Engineer: The target is a bacterial phosphodiesterase: METVRVFAAQPAAEALVLAHRGLWRERAHGNTPAALEAALVAGFGVETDVRDCRGELVISHDMPTGREQRFEDFLDCYVATGSTAPLAINVKADGLAAPIRAALDSHGIDDFFCFDMSVPDARGYAALGMRFFARLSELEPRSPLADRADGIWLDAFEGTWFDAALIREWLDRGRDVCVVSPELHGRPHEPLWALVRGCLSPPGGVAGRLMLCTDLPEEFVGVNA

The starting 63-residue minibinder is: MIFKDDREYDMYMYKINSRFVKFYLDKYENSDDSEDKKYYYEMYEEHKYFRDKYEDKALNYKP

The predicted pose of the binder on its target:
């Protein structure tokens, strides 16, 4: 029985939208199995948080209590929805490269990236050929990882410190760029969304993809948002 | 917006949680490992709670 419902982002933006902790209307429901599945069914990519708990990979931003969804159960859901949208995997603990790779490989999932690893831990991702993004922010505008990463996690904790030229520079070098929407840090989204929408799709060839990670994926893609 | 009103959202959440109820109950019934069975049963119970909650919200919707 077909359960997948596809939502197309036709009038709003050329950026790929990643639903921060899934698709939810109450913040407490972020990272739940239903919120993550809802995002995939709606046609969004997903950003979620991964830790280990008692030898298992689990979905959790904070220290696990033992009731969290197993990462592999989430990946089963991803495959079952038929989604090919990007997965942004926020890695919250050291030493998870091998088990994350194994889980993704066993599910045949290729469009993913890991981010937020410590520099020492990121070496394991590079060694395994894992796709990972390097974080840039106004507090860390340069990163020794950026030239080796498959993309940039472009963050702004206190205020937007970058412009369209910076985004385009990385995209033209063939690197993906995921911009963090300001409401994740309690700031209004409208100026940043205007900047993101003003970044046209890169030319064909080796150009990278532009992404937006947001709490408000429906509003970003919707005409009436 | 993907959903027209709160009822449409509540019905969607009801359907998703209903699928997870079936998924985890099946896992529970087909597992022999005691730690896995405990995990699957707890996930089944959580999704059963939300399934019933969203069903009730959808049935009591006031436009």
């Amino acid at each position: 029985m077909e359960t997948v419902r596809v939502f197309a982002a036709q009038p709003a933006a050329e950026a790929l939208v990643l639903a921060h902790r899934g698709l939810w209307r109450e913040r407490a429901h972020g990272n739940t199995p239903a919120a993550l599945e809802a995002a995939l069914v709606a046609g969004f990519g997903v950003e979620t948080d991964v830790r280990d708990c008692r030898g298992e990979l689990v979905i959790s931003h904070d220290m696990p209590t033992g009731r969290e969804q197993r990462f592999e159960d989430f990946l089963d859901c991803y495959v079952a929805t038929g989604s090919t949208a990007p997965l942004a995997i926020n890695v919250k603990a050291d030493g998870l490269a091998a088990p994350i790779r194994a889980a993704l490989d066993s599910h045949g999932i290729d469009d993913f990236f890991c981010f937020d690893m410590s520099v020492p831990d990121a070496r394991g991702y590079a060694a395994l050929g894992m796709r990972f993004f390097a974080r840039l922010s106004e507090l860390e505008p340069r990163s020794p990882l950026a030239d080796r990463a498959d993309g940039i996690w472009l963050d702004a904790f206190e205020g937007t410190w970058f412009d369209a030229a910076l985004i385009r520079e990385w995209l033209d070098r063939g690197r993906d760029v995921c911009v963090v929407s300001p409401e994740l840090h309690g700031r209004p989204h409208e100026p940043l969304w205007a900047l993101v929408r003003g970044c046209l799709s890169p030319p064909g060839g080796v150009a990278g993809r532009l992404m937006l990670c947001t709490d408000l994926p429906e509003e970003f893609v919707g005409v009436n948002a | 917006m993907i959903f027209k009103d709160d009822r449409e959202y509540d019905m969607y959440m009801y359907k998703i949680n209903s699928r997870f109820v079936k998924f985890y109950l099946d896992k529970y019934e087909n597992s022999d490992d005691s730690e896995d069975k405990k995990y699957y049963y707890e996930m089944y119970e959580e999704h059963k709670y939300f399934r019933d909650k969203y069903e009730d919200k959808a049935l009591n919707y006031k436009p």

Where do they meet?

Analyst: The binder's two helices and N-terminal loop cover a target patch that includes helical Pro33, Ala34, Glu37 and Ala38, flanked by loops bearing Arg25 and Arg70. All structures and binding effects here are computed predictions, not experimental findings.

Engineer: What do the binder substitutions I16V and E46D do?

Analyst: The modelled interaction gets much stronger, making this mutant the current lead. In binder helix 2, Glu46 only grazes target Arg67, whereas the shorter Asp46 forms a salt bridge with it, and binder Glu42 and Glu45 engage it too. In helix 1, Val16 keeps target Ala34 but loses Ile16's contacts with Glu37 and Ala38. The charge pairing seems the likelier source of the gain, though neither substitution is isolated.

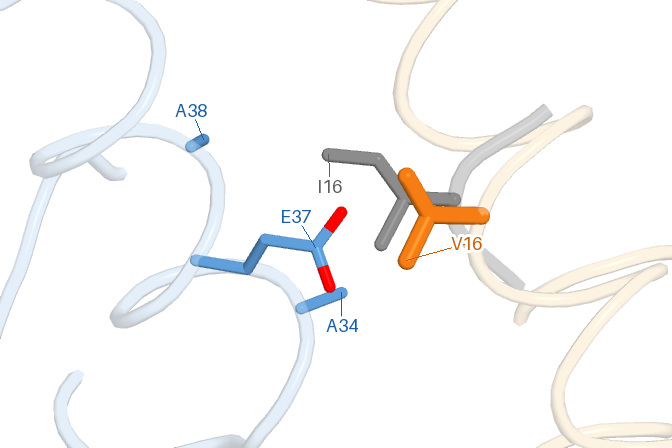
I16V near target Ala34, Glu37 and Ala38, with the old side chain gray, the new one orange and target residues blue. Throughout, dashed lines are the polar contacts of just the one model drawn; the description keeps to bonds found in a majority of the models.

Engineer: Building on that, Y12V with V16L?

Analyst: This mutant is far superior by the score and becomes the current lead. Binder Leu16 reaches target Glu37 and Ala38 as well as Ala34. Val12 gives up the tyrosine's hydrogen bond to target Glu37 and its packing against Ala38 and Val41. Leucine's longer nonpolar reach may more than compensate.

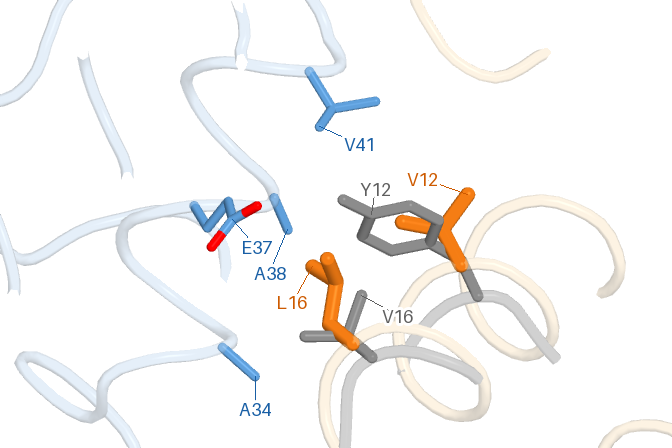
V16L and Y12V beside target Ala34, Glu37, Ala38 and Val41.

Engineer: How about R19E and H47G?

Analyst: They are predicted to weaken binding, so the current lead stays. Binder Arg19's salt bridge to target Glu37 disappears, as does binder His47's packing on target Pro33. Glutamate brings a like charge toward an acidic residue, and glycine tends to loosen a helix, so either could contribute.

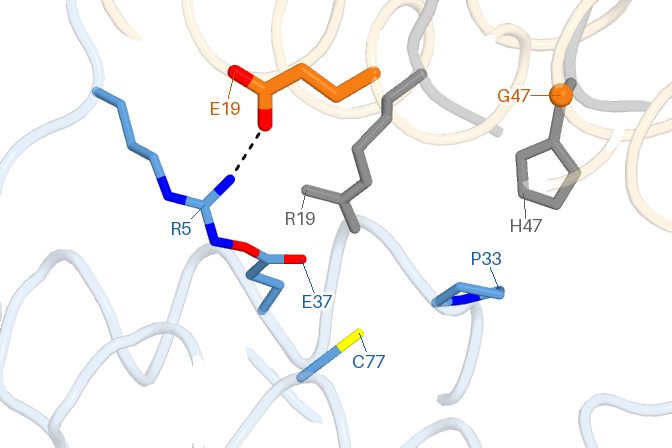
R19E and H47G with target Pro33, Glu37 and Cys77.

Engineer: And D6E with N17H?

Analyst: The modelled interaction gets much weaker, and the pair is dropped. In the current lead, binder Asp6 pairs with target Arg25, while binder Asn17 just brushes target Ala34. The mutant has no reliable pose, so its contacts cannot explain the loss.

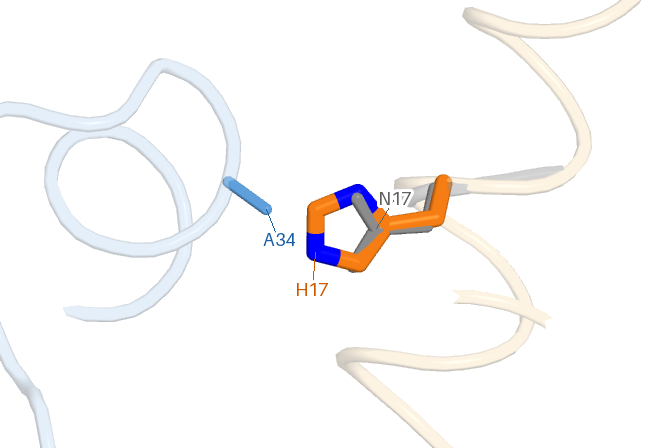
N17H near target Ala34, with the mutant overlaid on the earlier design's pose.

Engineer: What happens with M13K and F20R?

Analyst: Predicted binding falls sharply, with no dependable placement, and neither is kept. Binder Met13 and Phe20 both rest on target Ala34, and Phe20 also covers Pro33 and Cys77. Burying positive charges against this nonpolar surface is probably costly.

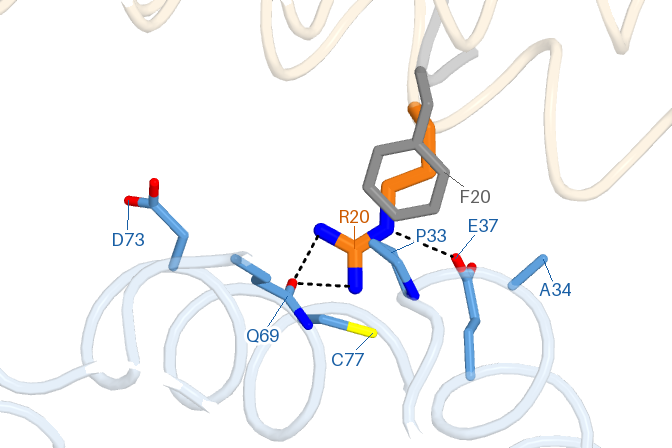
F20R with target Pro33, Ala34 and Cys77 among its neighbors.

Engineer: What about F3H and F20W?

Analyst: The score is about level, so the current lead stands. Binder Trp20 preserves the phenylalanine's packing and adds a hydrogen bond to target Glu37. In the binder's loop, His3 loses Phe3's hold on target Leu23 and Ala42. A gain may offset a loss, or both may matter little.

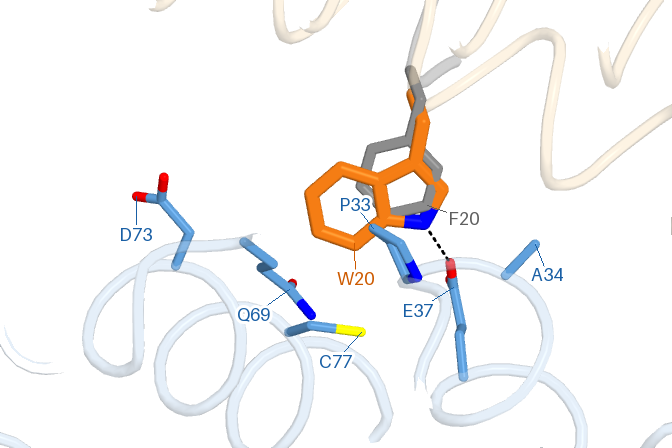
F20W near target Pro33, Ala34, Glu37 and Cys77.

Engineer: Y9F together with K53F?

Analyst: These are predicted to strengthen binding, and the mutant is now the current lead. Binder Phe9 lacks the hydroxyl that bonded to target Leu23's backbone, but adds Trp24 to its packing on Leu23 and Arg25. In helix 2, Phe53 exchanges lysine's salt bridge with target Glu26 for packing on Glu26 and His29. Nonpolar coverage appears to repay the lost polar bonds, though the credit cannot be divided.

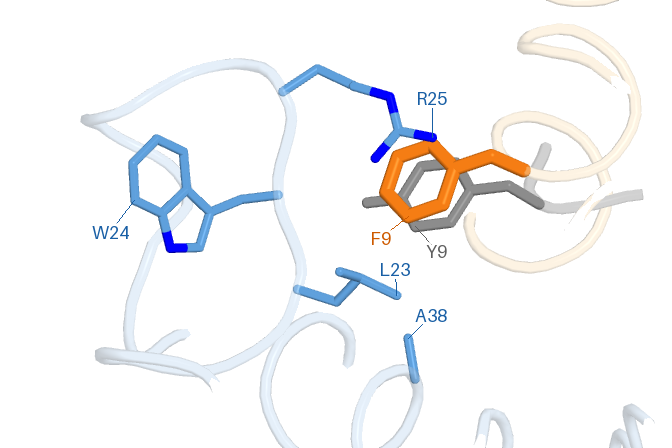
Y9F beside target Leu23, Trp24, Arg25 and Ala38.

Engineer: What does D6E do alongside E35D?

Analyst: Predicted binding is essentially unchanged, and neither is adopted. Binder Glu6 keeps the salt bridge to target Arg25 and also lies against it, while binder position 35 makes no lasting contact either way. That tolerance points to N17H in the earlier D6E mutant's decline, although the background differs.

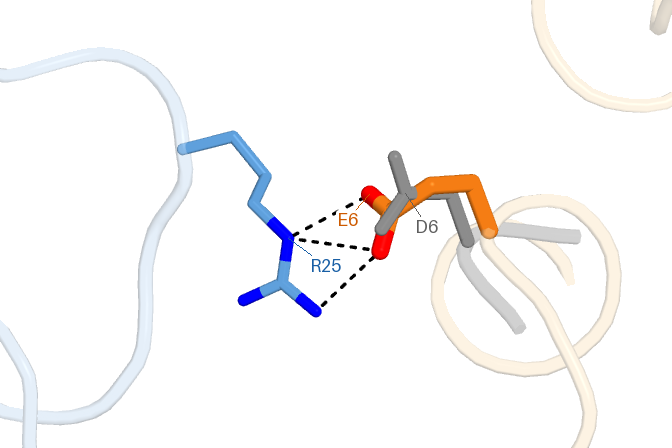
D6E next to target Arg25.

Engineer: And R19A with M43A?

Analyst: The mutant is inferior by the score and is set aside. Binder Ala19 cannot pair with target Glu37, and Ala43 loses methionine's packing along target Arg67, Glu68 and Gln69. A methyl group is presumably too short to reach that loop.

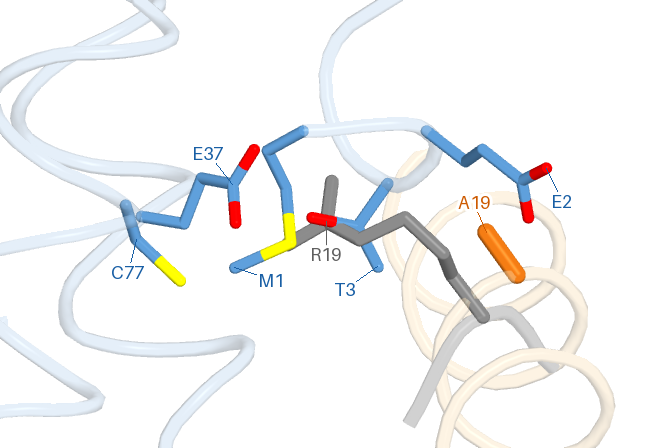
R19A with target Glu37 and Cys77.

Engineer: How do V12I and L16F fare?

Analyst: The modelled interaction gets weaker, leaving the current lead in place. Binder Ile12, like valine, has no stable target contact. Phe16 keeps leucine's partners and adds target Val41, but binder Phe3 loses target Ala42 and binder Phe20 loses target Cys77. The bulky ring may disturb packing elsewhere.

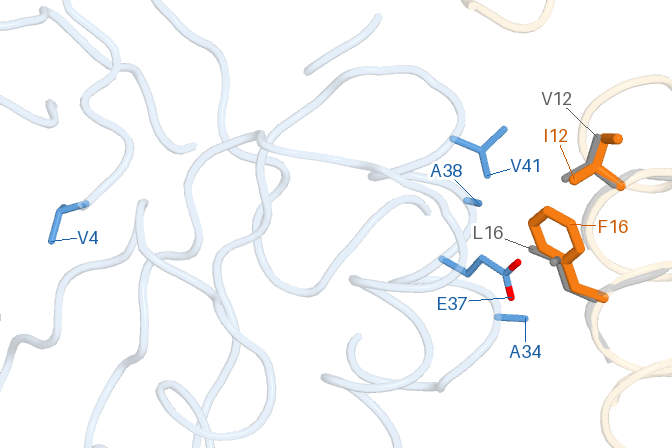
L16F and V12I near target Ala34, Glu37, Ala38 and Val41.

Engineer: What about F9E and R19H?

Analyst: They are predicted to weaken binding greatly and are not retained. No trustworthy pose emerges. Glutamate puts a charge where binder Phe9 meets target Leu23 and Trp24, a likely penalty. Histidine, shorter and mostly neutral, is also unlikely to reproduce binder Arg19's salt bridge.

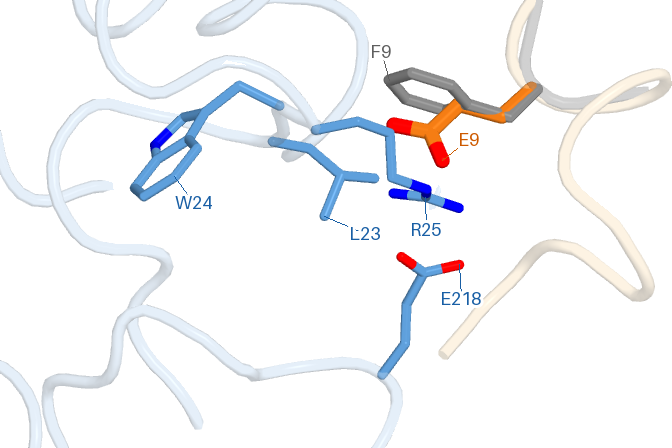
F9E near target Leu23, Trp24 and Arg25, with the mutant overlaid on the earlier design's pose.

Engineer: F3V with L16P?

Analyst: This pair is far inferior by the score, has an uncertain pose, and is discarded. Proline probably disrupts helix 1 just where binder Leu16 meets target Ala34, Glu37 and Ala38. Valine also offers less surface than binder Phe3 lays on target Leu23, Ala42 and Glu218.

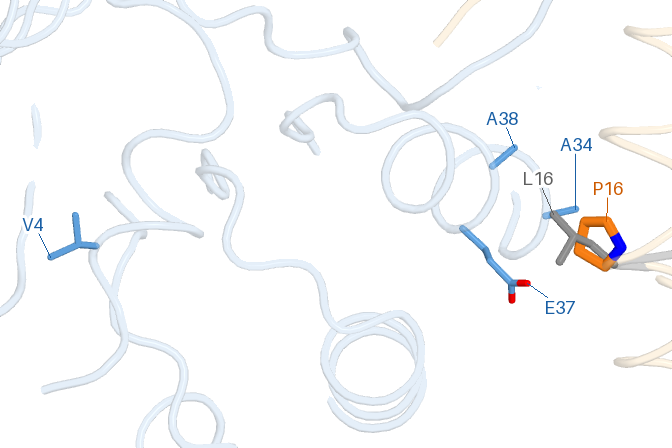
L16P beside target Ala34, Glu37 and Ala38.

Engineer: And R19G with H47T?

Analyst: The modelled interaction holds roughly steady, and the current lead remains. Binder Gly19 loses the salt bridge to target Glu37, and Thr47 only skims target Pro33. A new hydrogen bond from binder Tyr24 to target Asp73 also appears in lower-scoring mutants, so it hardly explains this. Arg19 seems dispensable, which shifts suspicion in its other mutants toward the incoming residue or the accompanying substitution.

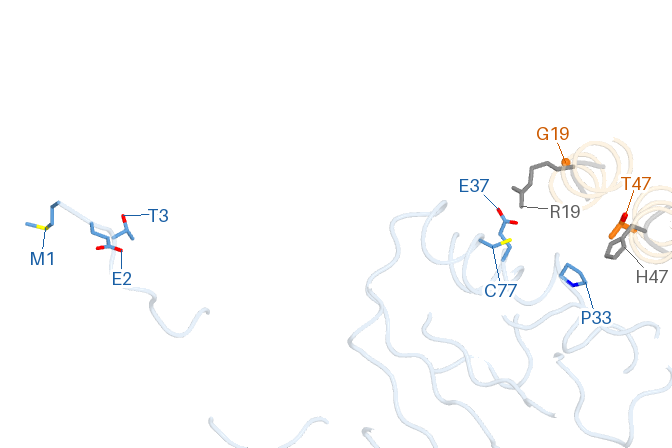
R19G and H47T with target Pro33, Glu37 and Cys77.

Engineer: What do F9W and M43N give?

Analyst: Much weaker predicted binding, so neither carries forward. Binder Trp9 keeps phenylalanine's partners and adds target Ala38, while binder Phe3 and Met13 lose target Ala42 and Ala35, respectively. Asn43 retains only a glancing contact with target Arg67. Crowding at binder position 9, lost packing at 43, or both could be responsible.

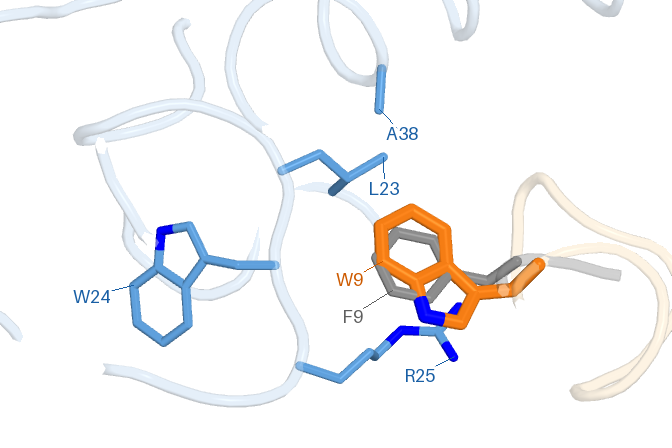
F9W near target Leu23, Trp24, Arg25 and Ala38.

Engineer: How about F9Y and L16V?

Analyst: The modelled interaction gets far weaker, and the mutant is passed over. Binder Tyr9 loses target Trp24, Val16 loses target Ala38, and the pose shifts. Both undo substitutions from earlier gains, supporting Phe9 and Leu16 as a pair without separating their effects.

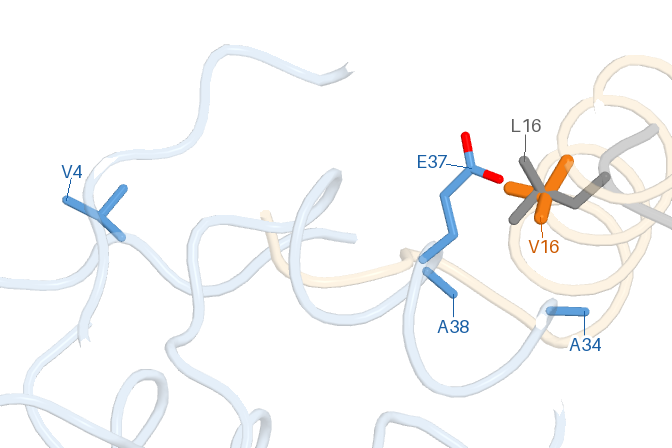
L16V beside target Ala34, Glu37 and Ala38.

Engineer: Which design is best overall?

Analyst: The one carrying Y9F, Y12V, I16L, E46D and K53F, far superior to the start by the score and with a confidently predicted interface: MIFKDDREFDMVMYKLNSRFVKFYLDKYENSDDSEDKKYYYEMYEDHKYFRDFYEDKALNYKP

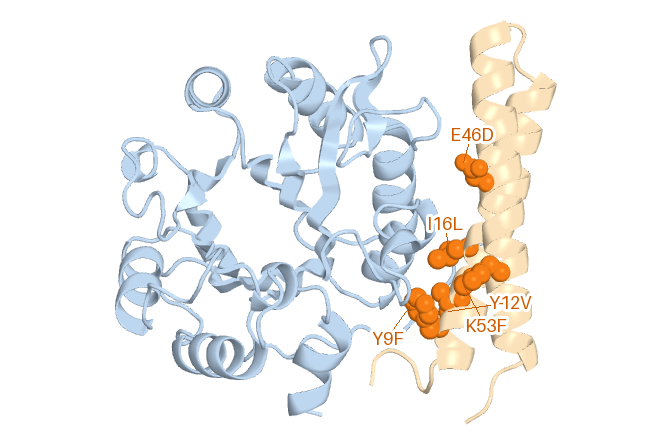
The whole final complex, with the target pale blue, the binder pale orange and side chains that differ from the start as orange spheres.

Engineer: So what does this target want from a binder?

Analyst: The predictions favor a nonpolar face on binder helix 1: Phe9 against target Leu23, Trp24 and Arg25, Met13 and Leu16 over the Ala34 region, and Phe20, or perhaps tryptophan, on Pro33 and Cys77. On helix 2, they favor Met43 along the target's Arg67 to Gln69 loop and aromatic rings, including Phe53, around target His29. Acidic side chains suit the flanking arginines, with binder position 6 facing target Arg25, 36 facing Arg70, and 42 and 46 facing Arg67.

They disfavor charges at binder positions 9, 13 and 20, proline in helix 1, larger rings at 9, an aromatic at 16, and short side chains at 43. Because the substitutions come in pairs, each of these preferences remains an inference.